Nanobody design against 2-amino-4-hydroxy-6-hydroxymethyldihydropteridine diphosphokinase

The target is 2-amino-4-hydroxy-6-hydroxymethyldihydropteridine diphosphokinase from Pseudomonadota, an enzyme of folate biosynthesis. The site is made largely of loops, with parts of neighbouring strands and helices, and mixes aromatic and charged side chains.

Target sequence: MPRIFVSIGSNIEPERNIRGAVRALRAAFGALTLSRVYECPPQGFSGDNFYNLVASFESAEPAEAVKARLAAIEGAHGRTRGERRLASRTLDLDLLLYGDAVVHRAGLDLPRADIREYAFVLAPLAEIAPDLHHPETGESYKTMWEKFQPSEPLRTVALDLETDGDSDMETRY

The binder is a 113-residue nanobody with this starting sequence: DVQLVESGGGLVQPGGSLRLSCAASESISDSYILAWYRQGPGEQRELVAVIRKYDITKYADSVKGRFTISRDNAKNMVYLLMSNLRPEDTAVYYCNRFMRRPWGQGTQVTVSS

Predicted complex (target, then binder):
């Protein structure tokens, strides 16, 4: 079965929405491998910071079906009646990788350009899959991260991603 | 890779306005997170404003309500509209994709009577 990678991002009540997203992904796809949660921008900005992490799981579902389920989870977490434009941005779930697939068509872009563009996507991806190679560049994600050298450091946050806070795996971050 | 070049700086009185421009060498992807940074005399470079997908913006507390970041992807442009300028806004202003290198030359803004 292909190994699938998803970025999970939120900048509105990010702790709540990230926890909700992880729960929904587990319910939909089973066991997840999670990176640490990364936070930006720096201090001195008003409102909630942007939180991002990468999750991986295995699934036999086609990439389009996986993407449709991600969109359904976004909708379920983003819908606050009367706040449609704001609600559509409370949770971002983006399909990053579907095994080694290379697909560039309307509605489906794999590998996703975010991997090469964003420090807060590449760092968590390299954390959970350092030795995996990008299907187009041929470089390992560890090497890609070493070359990226962000203009400012990323920060991680301790966030309990279990409903009851009982999992040892989440506290090893 | 996309090159970003800043312009529009200058000398302005306190309370004045300026619009900074940032020209991209090729198409700006909708997925880019674009940012303005500044570095004042003897200070570290700091993030001032970001604009991301769906034109979601965030601002440093020191400029919120006075500065507006915007973009025009059709023209490959990013803007920073600065109003009610103060002496502490004096800095070299840089445009870049968020958290990326390298830095351009920037554009100098000087707020002085």
């Amino acid at each position: 079965m292909p190994r699938i990678f998803v970025s999970i991002g939120s900048n509105i009540e990010p702790e709540r929405n990230i926890r909700g997203a992880v729960r929904a992904l587990r319910a939909a796809f089973g066991a997840l491998t999670l990176s640490r949660v990364y936070e930006c921008p720096p201090q001195g900005f008003s409102g909630d910071n942007f939180y991002n992490l990468v999750a991986s799981f295995e699934s036999a579902e086609p990439a389009e079906a996986v993407k449709a389920r991600l969109a359904a989870i976004e909708g379920a977490h983003g819908r606050t009646r009367g706040e449609r434009r704001l609600a559509s941005r409370t949770l971002d779930l983006d399909l990053l990788l579907y095994g080694d697939a290379v697909v560039h068509r309307a509605g489906l872009d794999l590998p996703r350009a975010d991997i090469r563009e964003y420090a807060f996507v590449l760092a968590p991806l390299a954390e959970i899959a350092p030795d995996l190679h990008h299907p187009e560049t041929g470089e390992s994600y560890k090497t890609m991260w070493e070359k990226f050298q962000p203009s400012e450091p990323l920060r991680t946050v301790a966030l309990d991603l279990e409903t009851d806070g009982d999992s040892d795996m989440e506290t090893r971050y | 890779d996309v090159q970003l070049v800043e312009s529009g700086g200058g000398l302005v009185q306190p309370g004045g306005s300026l619009r900074l421009s940032c020209a991209a060498s090729e198409s700006i992807s909708d997925s880019y997170i674009l940012a303005w940074y500044r570095q004042g005399p003897g200070e570290q470079r700091e993030l001032v404003a970001v604009i991301r997908k769906y034109d979601i913006t965030k601002y440093a507390d020191s400029v919120k309500g006075r500065f507006t970041i915007s973009r025009d992807n059709a023209k490959n442009m990013v803007y920073l509209l600065m109003s009610n300028l103060r002496p502490e806004d004096t800095a070299v202003y840089y445009c870049n994709r968020f958290m990326r290198r390298p830095w351009g030359q920037g554009t100098q803004v000087t707020v002085s009577s």

Numbering is sequential along each chain and follows no antibody scheme. In the starting design, CDR1 lies against the target's Glu117, Tyr118 and Phe120, and CDR2 meets its Phe45, Phe50 and Arg89. CDR3 runs between the target's Arg116 to Phe120 and Phe148 to Leu154 stretches. All structures and effects on binding described here come from computation, not experiment. Each variant is compared with the best design so far, initially the starting design.

If I33H is introduced in CDR1, the predicted verdict for binding is impairment. The binder's Ile33 rests against the target's Tyr118 and Phe120, and histidine still reaches both. The binder's Tyr32 loses touch with the target's Glu117, although Lys58 and Asp61 of the binder gain contacts elsewhere. A polar ring may suit this aromatic patch less well than a branched hydrocarbon. The change is dropped.

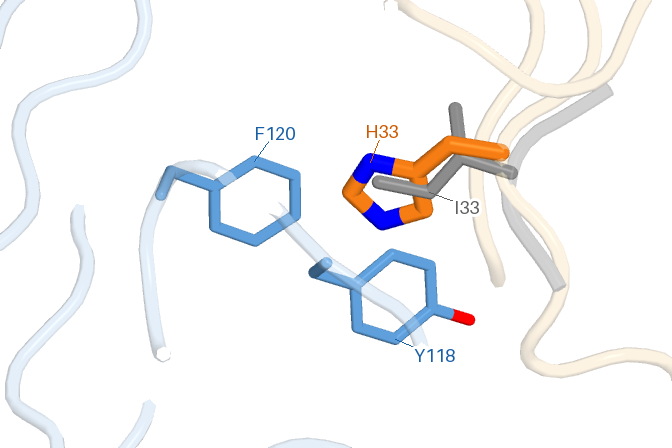
I33H beside the target's Tyr118 and Phe120, with the old side chain gray, the new one orange and target residues blue. Dashes in these pictures mark polar contacts in a single prediction; only those that persist from model to model count as bonds in the text.

For R101G in CDR3, predicted binding to the target is far lower. The binder's Arg101 hydrogen bonds to the backbone of the target's Gln149 and lies against Ser151. The glycine variant cannot be placed reliably, so its contacts are unknown. Removing the side chain probably costs an anchor and may also loosen the loop. Arg101 stays.

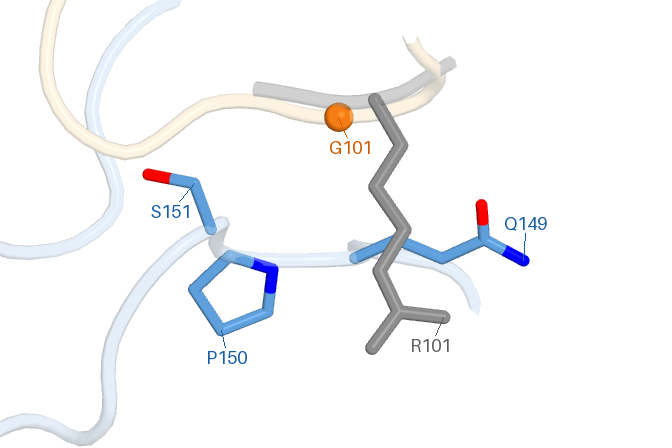
R101G with the target's Gln149, Pro150 and Ser151.

Modelled binding with M99T, also in CDR3, worsens sharply. The binder's Met99 nestles among the target's Ala119, Pro150, Glu152 and Leu154, while its backbone pairs with that of Ser151. Threonine keeps the backbone pairing and hydrogen bonds to the backbone of Ala119, but gives up the side-chain packing. Contacts also shift around the binder's CDR1 and Arg100. A short, polar residue seems unable to fill the space that methionine occupies, and the change is discarded.

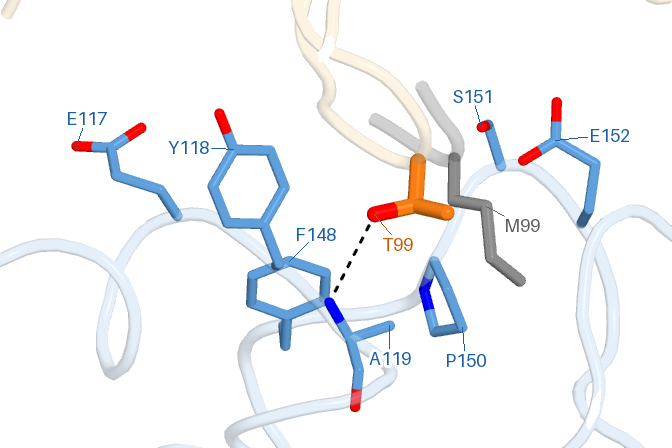
M99T among target residues including Ala119, Pro150, Ser151 and Glu152.

The R97D variant is predicted to be a severely impaired binder. Arg97, in the binder's CDR3, lies against the target's Glu117 and forms a salt bridge with it. Aspartate yields no dependable model of the complex. It is too short to replace arginine and would bring a negative charge toward the glutamate, and either could account for the result. Arg97 is retained.

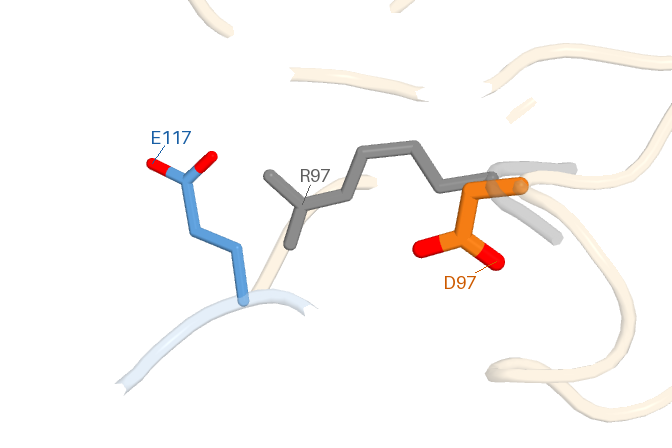
R97D with the target's Glu117.

If Y59V is introduced in CDR2, the computed verdict is essentially no change in binding. The binder's Tyr59 only grazes the target's Gly44, Phe45 and Ser46, and valine just brushes Phe45. Elsewhere, the binder's Lys53 gains a salt bridge to the target's Asp92 and its Asp61 a hydrogen bond to Ser46, without net benefit. Position 59 appears to be peripheral, and the starting design remains the best so far.

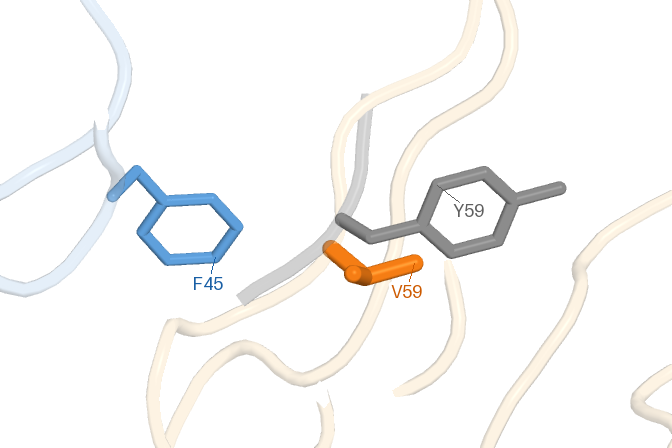
Y59V near the target's Phe45.

For R100Y in CDR3, expected binding is much lower. The binder's Arg100 forms a salt bridge with the target's Glu117, hydrogen bonds to the backbone of Arg116 and Glu117, and leans against Phe148. With tyrosine, the binder's placement is too uncertain to read contacts from. An aromatic ring could in principle meet Phe148, but it lacks arginine's charge and array of hydrogen bond donors. The change is not kept.

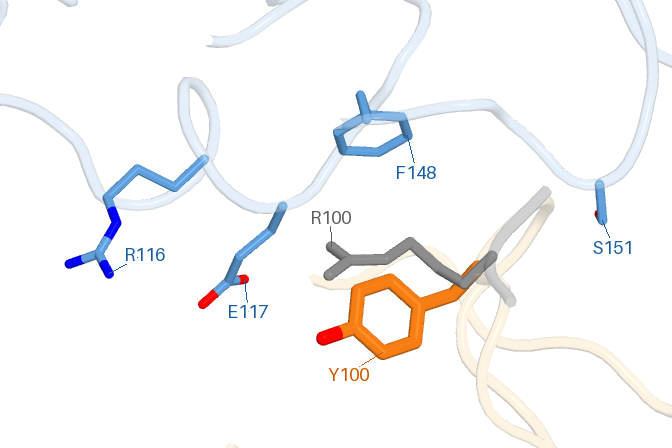
R100Y with the target's Arg116, Glu117, Phe148 and Ser151.

Predicted binding with I33A worsens. Alanine still touches the target's Phe120 and its backbone hydrogen bonds to Tyr118, but isoleucine's packing against Tyr118 is gone. New contacts from the binder's Val50, Lys53 and Ile56 do not make up the difference. As with histidine, the binder's Tyr32 parts from the target's Glu117. Together these variants suggest that isoleucine's size and hydrophobicity help seat CDR1, and Ile33 stays.

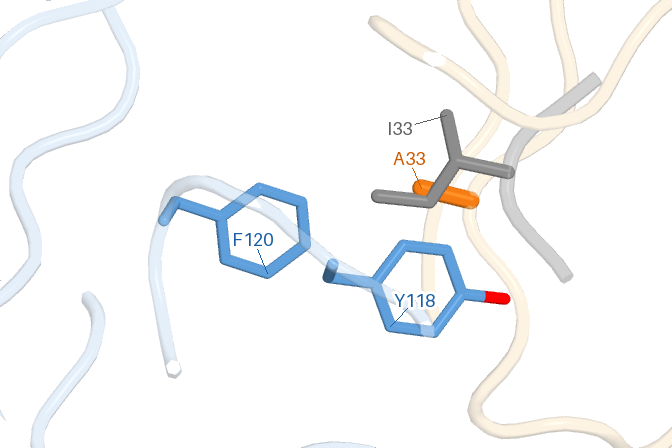
I33A beside the target's Tyr118 and Phe120.

The I56S variant is modelled as a greatly impaired binder. Ile56, in the binder's CDR2, rests against the target's Arg89, whereas serine hydrogen bonds to Asn11 instead. In CDR3, the binder's Met99 loses the target's Pro150, and its Arg100 loses the hydrogen bond to the Arg116 backbone. The bulk of isoleucine may help set the lie of the whole binder in a way that a small polar group cannot. The change is dropped.

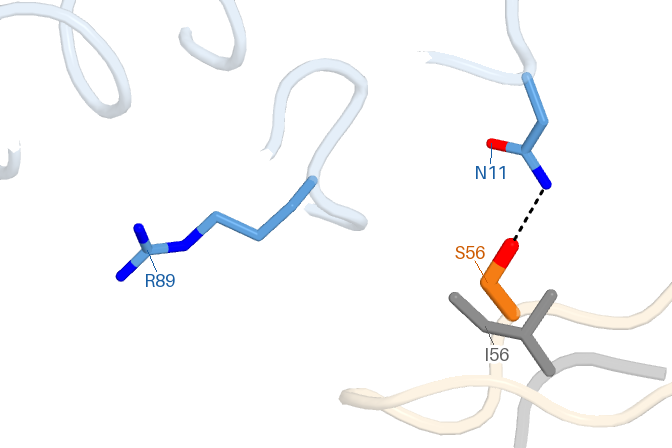
I56S with the target's Asn11 and Arg89.

If M99K is introduced, the predicted verdict is severe impairment. No trustworthy binding geometry emerges to compare with methionine's fit among the target's Ala119, Pro150, Glu152 and Leu154. Lysine has a similar reach but ends in a charge, which is probably costly in these largely nonpolar surroundings despite the nearby glutamate. Length alone seems insufficient, and the binder keeps Met99.

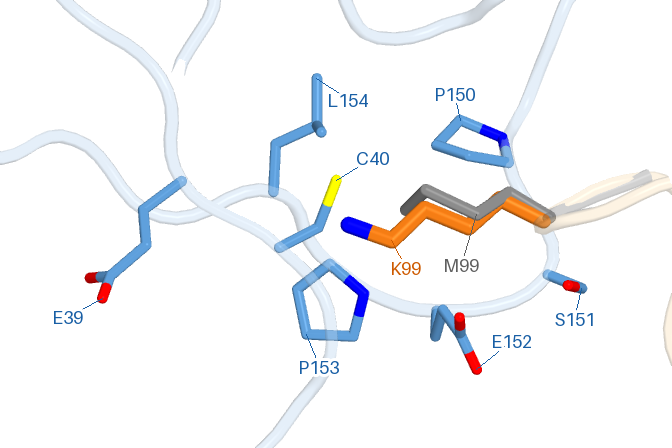
M99K laid onto the earlier design's pose, with target residues including Cys40, Pro150, Glu152 and Leu154.

For Y54R in CDR2, computed binding is about steady. The binder's Tyr54 lies against the target's Arg89. Arginine keeps that contact and adds a salt bridge to the target's Asp92, but also brings its positive charge close to that of Arg89. Attraction and repulsion plausibly cancel, and the change is not carried forward.

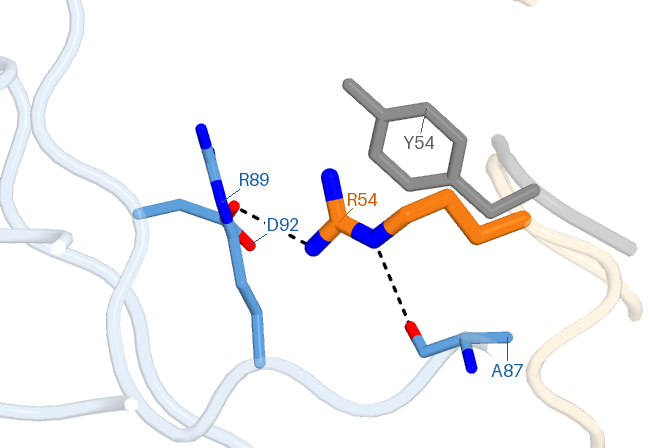
Y54R with the target's Ala87, Arg89 and Asp92.

Modelled binding with R97N worsens greatly. Asparagine cannot reproduce the salt bridge from the binder's Arg97 to the target's Glu117, and the variant has no reliably predicted position on the target. Because a neutral residue fares badly just as aspartate does, repulsion is unlikely to be the whole explanation. The position seems to need arginine's positive charge, its reach, or both, so Arg97 stays.

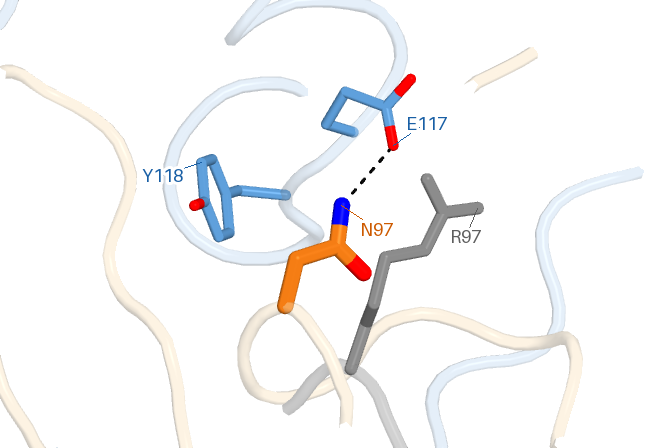
R97N with the target's Glu117 and Tyr118.

The R52F variant is predicted to be an improved binder. Arg52, in the binder's CDR2, touches the target's Phe50 without making a salt bridge. Phenylalanine keeps that contact and extends to the target's Cys40, so a neutral ring appears to suit this hydrophobic patch better. The binder's Ile56 also reaches the target's Asn11, while its Lys58 loses a hydrogen bond to the Ser46 backbone and its Phe98 loses contact with Phe120. R52F is carried forward, and this variant becomes the best design so far.

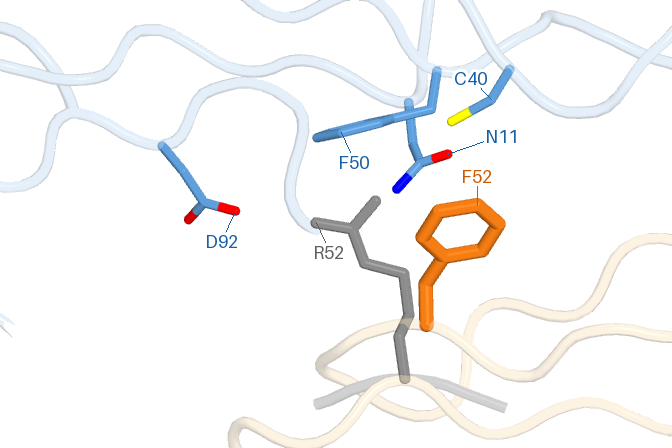
R52F with the target's Asn11, Cys40, Phe50 and Asp92.

If R100Y is introduced alongside Phe52, the expected verdict for binding is heavy impairment. This time the contacts can be read, and tyrosine only skims the target's Phe148 and Ser151. Arginine's salt bridge to Glu117 and its hydrogen bond to that residue's backbone are gone. The binder's Phe52 also loses the target's Cys40, and scattered gains elsewhere do not compensate. The same outcome in both backgrounds supports the inference that arginine's polar contacts matter here, and Arg100 is kept.

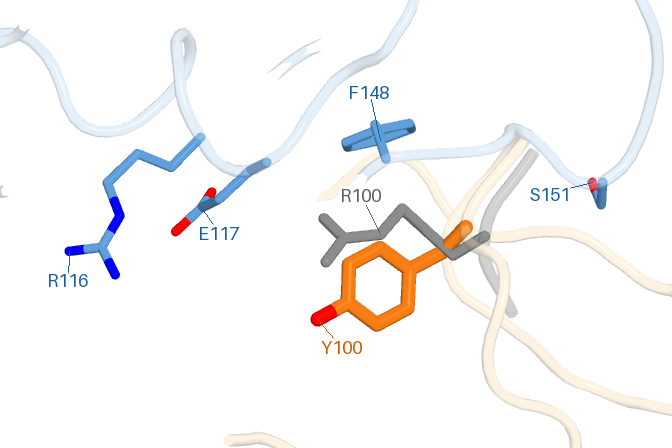
R100Y in the Phe52 design, with the target's Arg116, Glu117, Phe148 and Ser151.

For M99L, predicted binding is lower. Leucine preserves the backbone pairing with the target's Ser151 and still touches Ala119 and Glu152, but misses Pro150 and Leu154. The binder's framework Tyr37 also loses the target's Glu152, and its Phe52 loses Cys40. The penalty is milder than with threonine or lysine in the starting design, which suggests that a nonpolar side chain helps and that methionine's unbranched length completes the fit. The change is set aside.

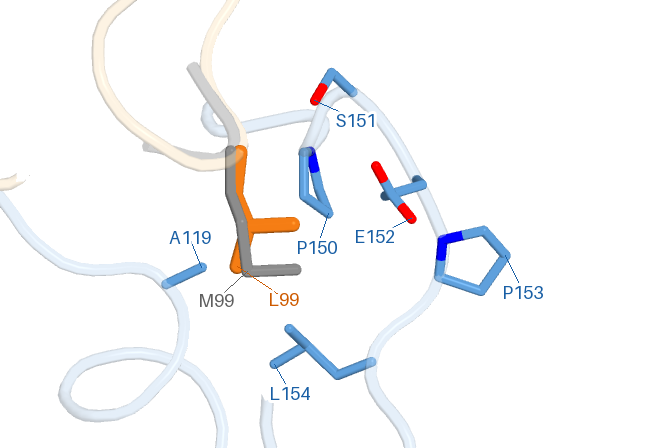
M99L among target residues including Ala119, Pro150, Glu152 and Leu154.

Computed binding with S31T in CDR1 improves. The binder's Ser31 hydrogen bonds through its backbone to the target's Tyr118. Threonine keeps this bond and adds packing against Glu117 and Tyr118, presumably thanks to its extra methyl group. Elsewhere, the binder's Phe98 regains the target's Phe120, its Arg101 settles against Gln149, and its Ile56 trades Asn11 for Phe50. S31T is carried forward.

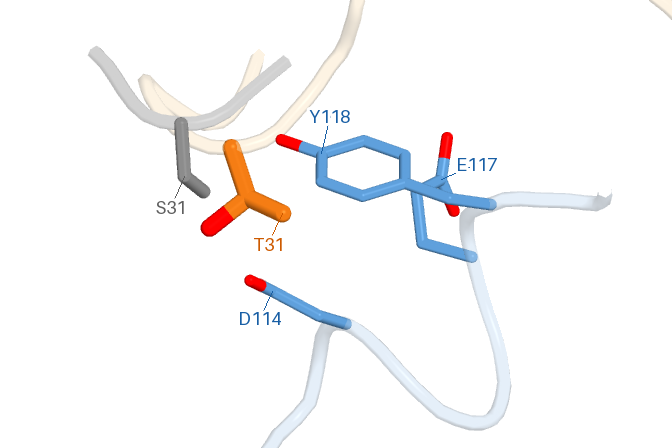
S31T with the target's Asp114, Glu117 and Tyr118.

The best design overall combines R52F and S31T. It is predicted to bind far better than the starting design, and its interface is modelled with confidence.

Final sequence: DVQLVESGGGLVQPGGSLRLSCAASESISDTYILAWYRQGPGEQRELVAVIFKYDITKYADSVKGRFTISRDNAKNMVYLLMSNLRPEDTAVYYCNRFMRRPWGQGTQVTVSS

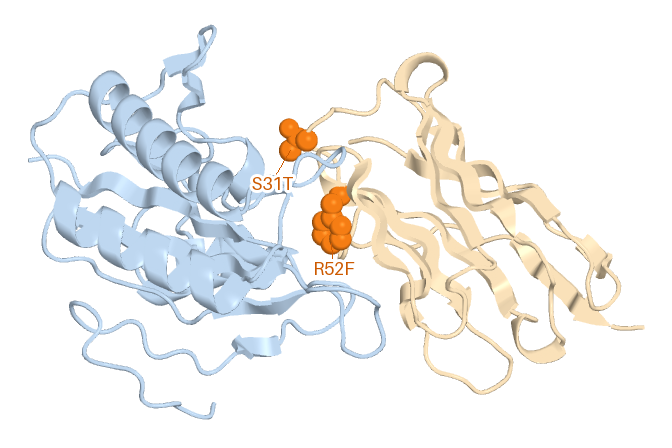
The whole final complex, with the target pale blue, the binder pale orange and the side chains that differ from the start as orange spheres.

Against this target, the predictions favor an interface anchored by CDR3. Arginines at binder positions 97 and 100 pair with the target's Glu117, and another at 101 holds the backbone of Gln149. Position 99 is best served by the long, flexible, nonpolar side chain of methionine, which reaches the target's Pro150 and Leu154.

Around that anchor, the predictions favor close nonpolar packing: threonine at binder position 31 against the target's Glu117 and Tyr118, isoleucine at 33 against Tyr118 and Phe120, phenylalanine at 52 against Cys40 and Phe50, and isoleucine at 56 against Phe50 and Ala87. Positions 54 and 59 each tolerate the one replacement tried. The predictions argue against removing the CDR3 arginines, putting a charged or branched residue at 99, and shrinking the isoleucines at 33 and 56 or making them polar, even when a new hydrogen bond appears in exchange.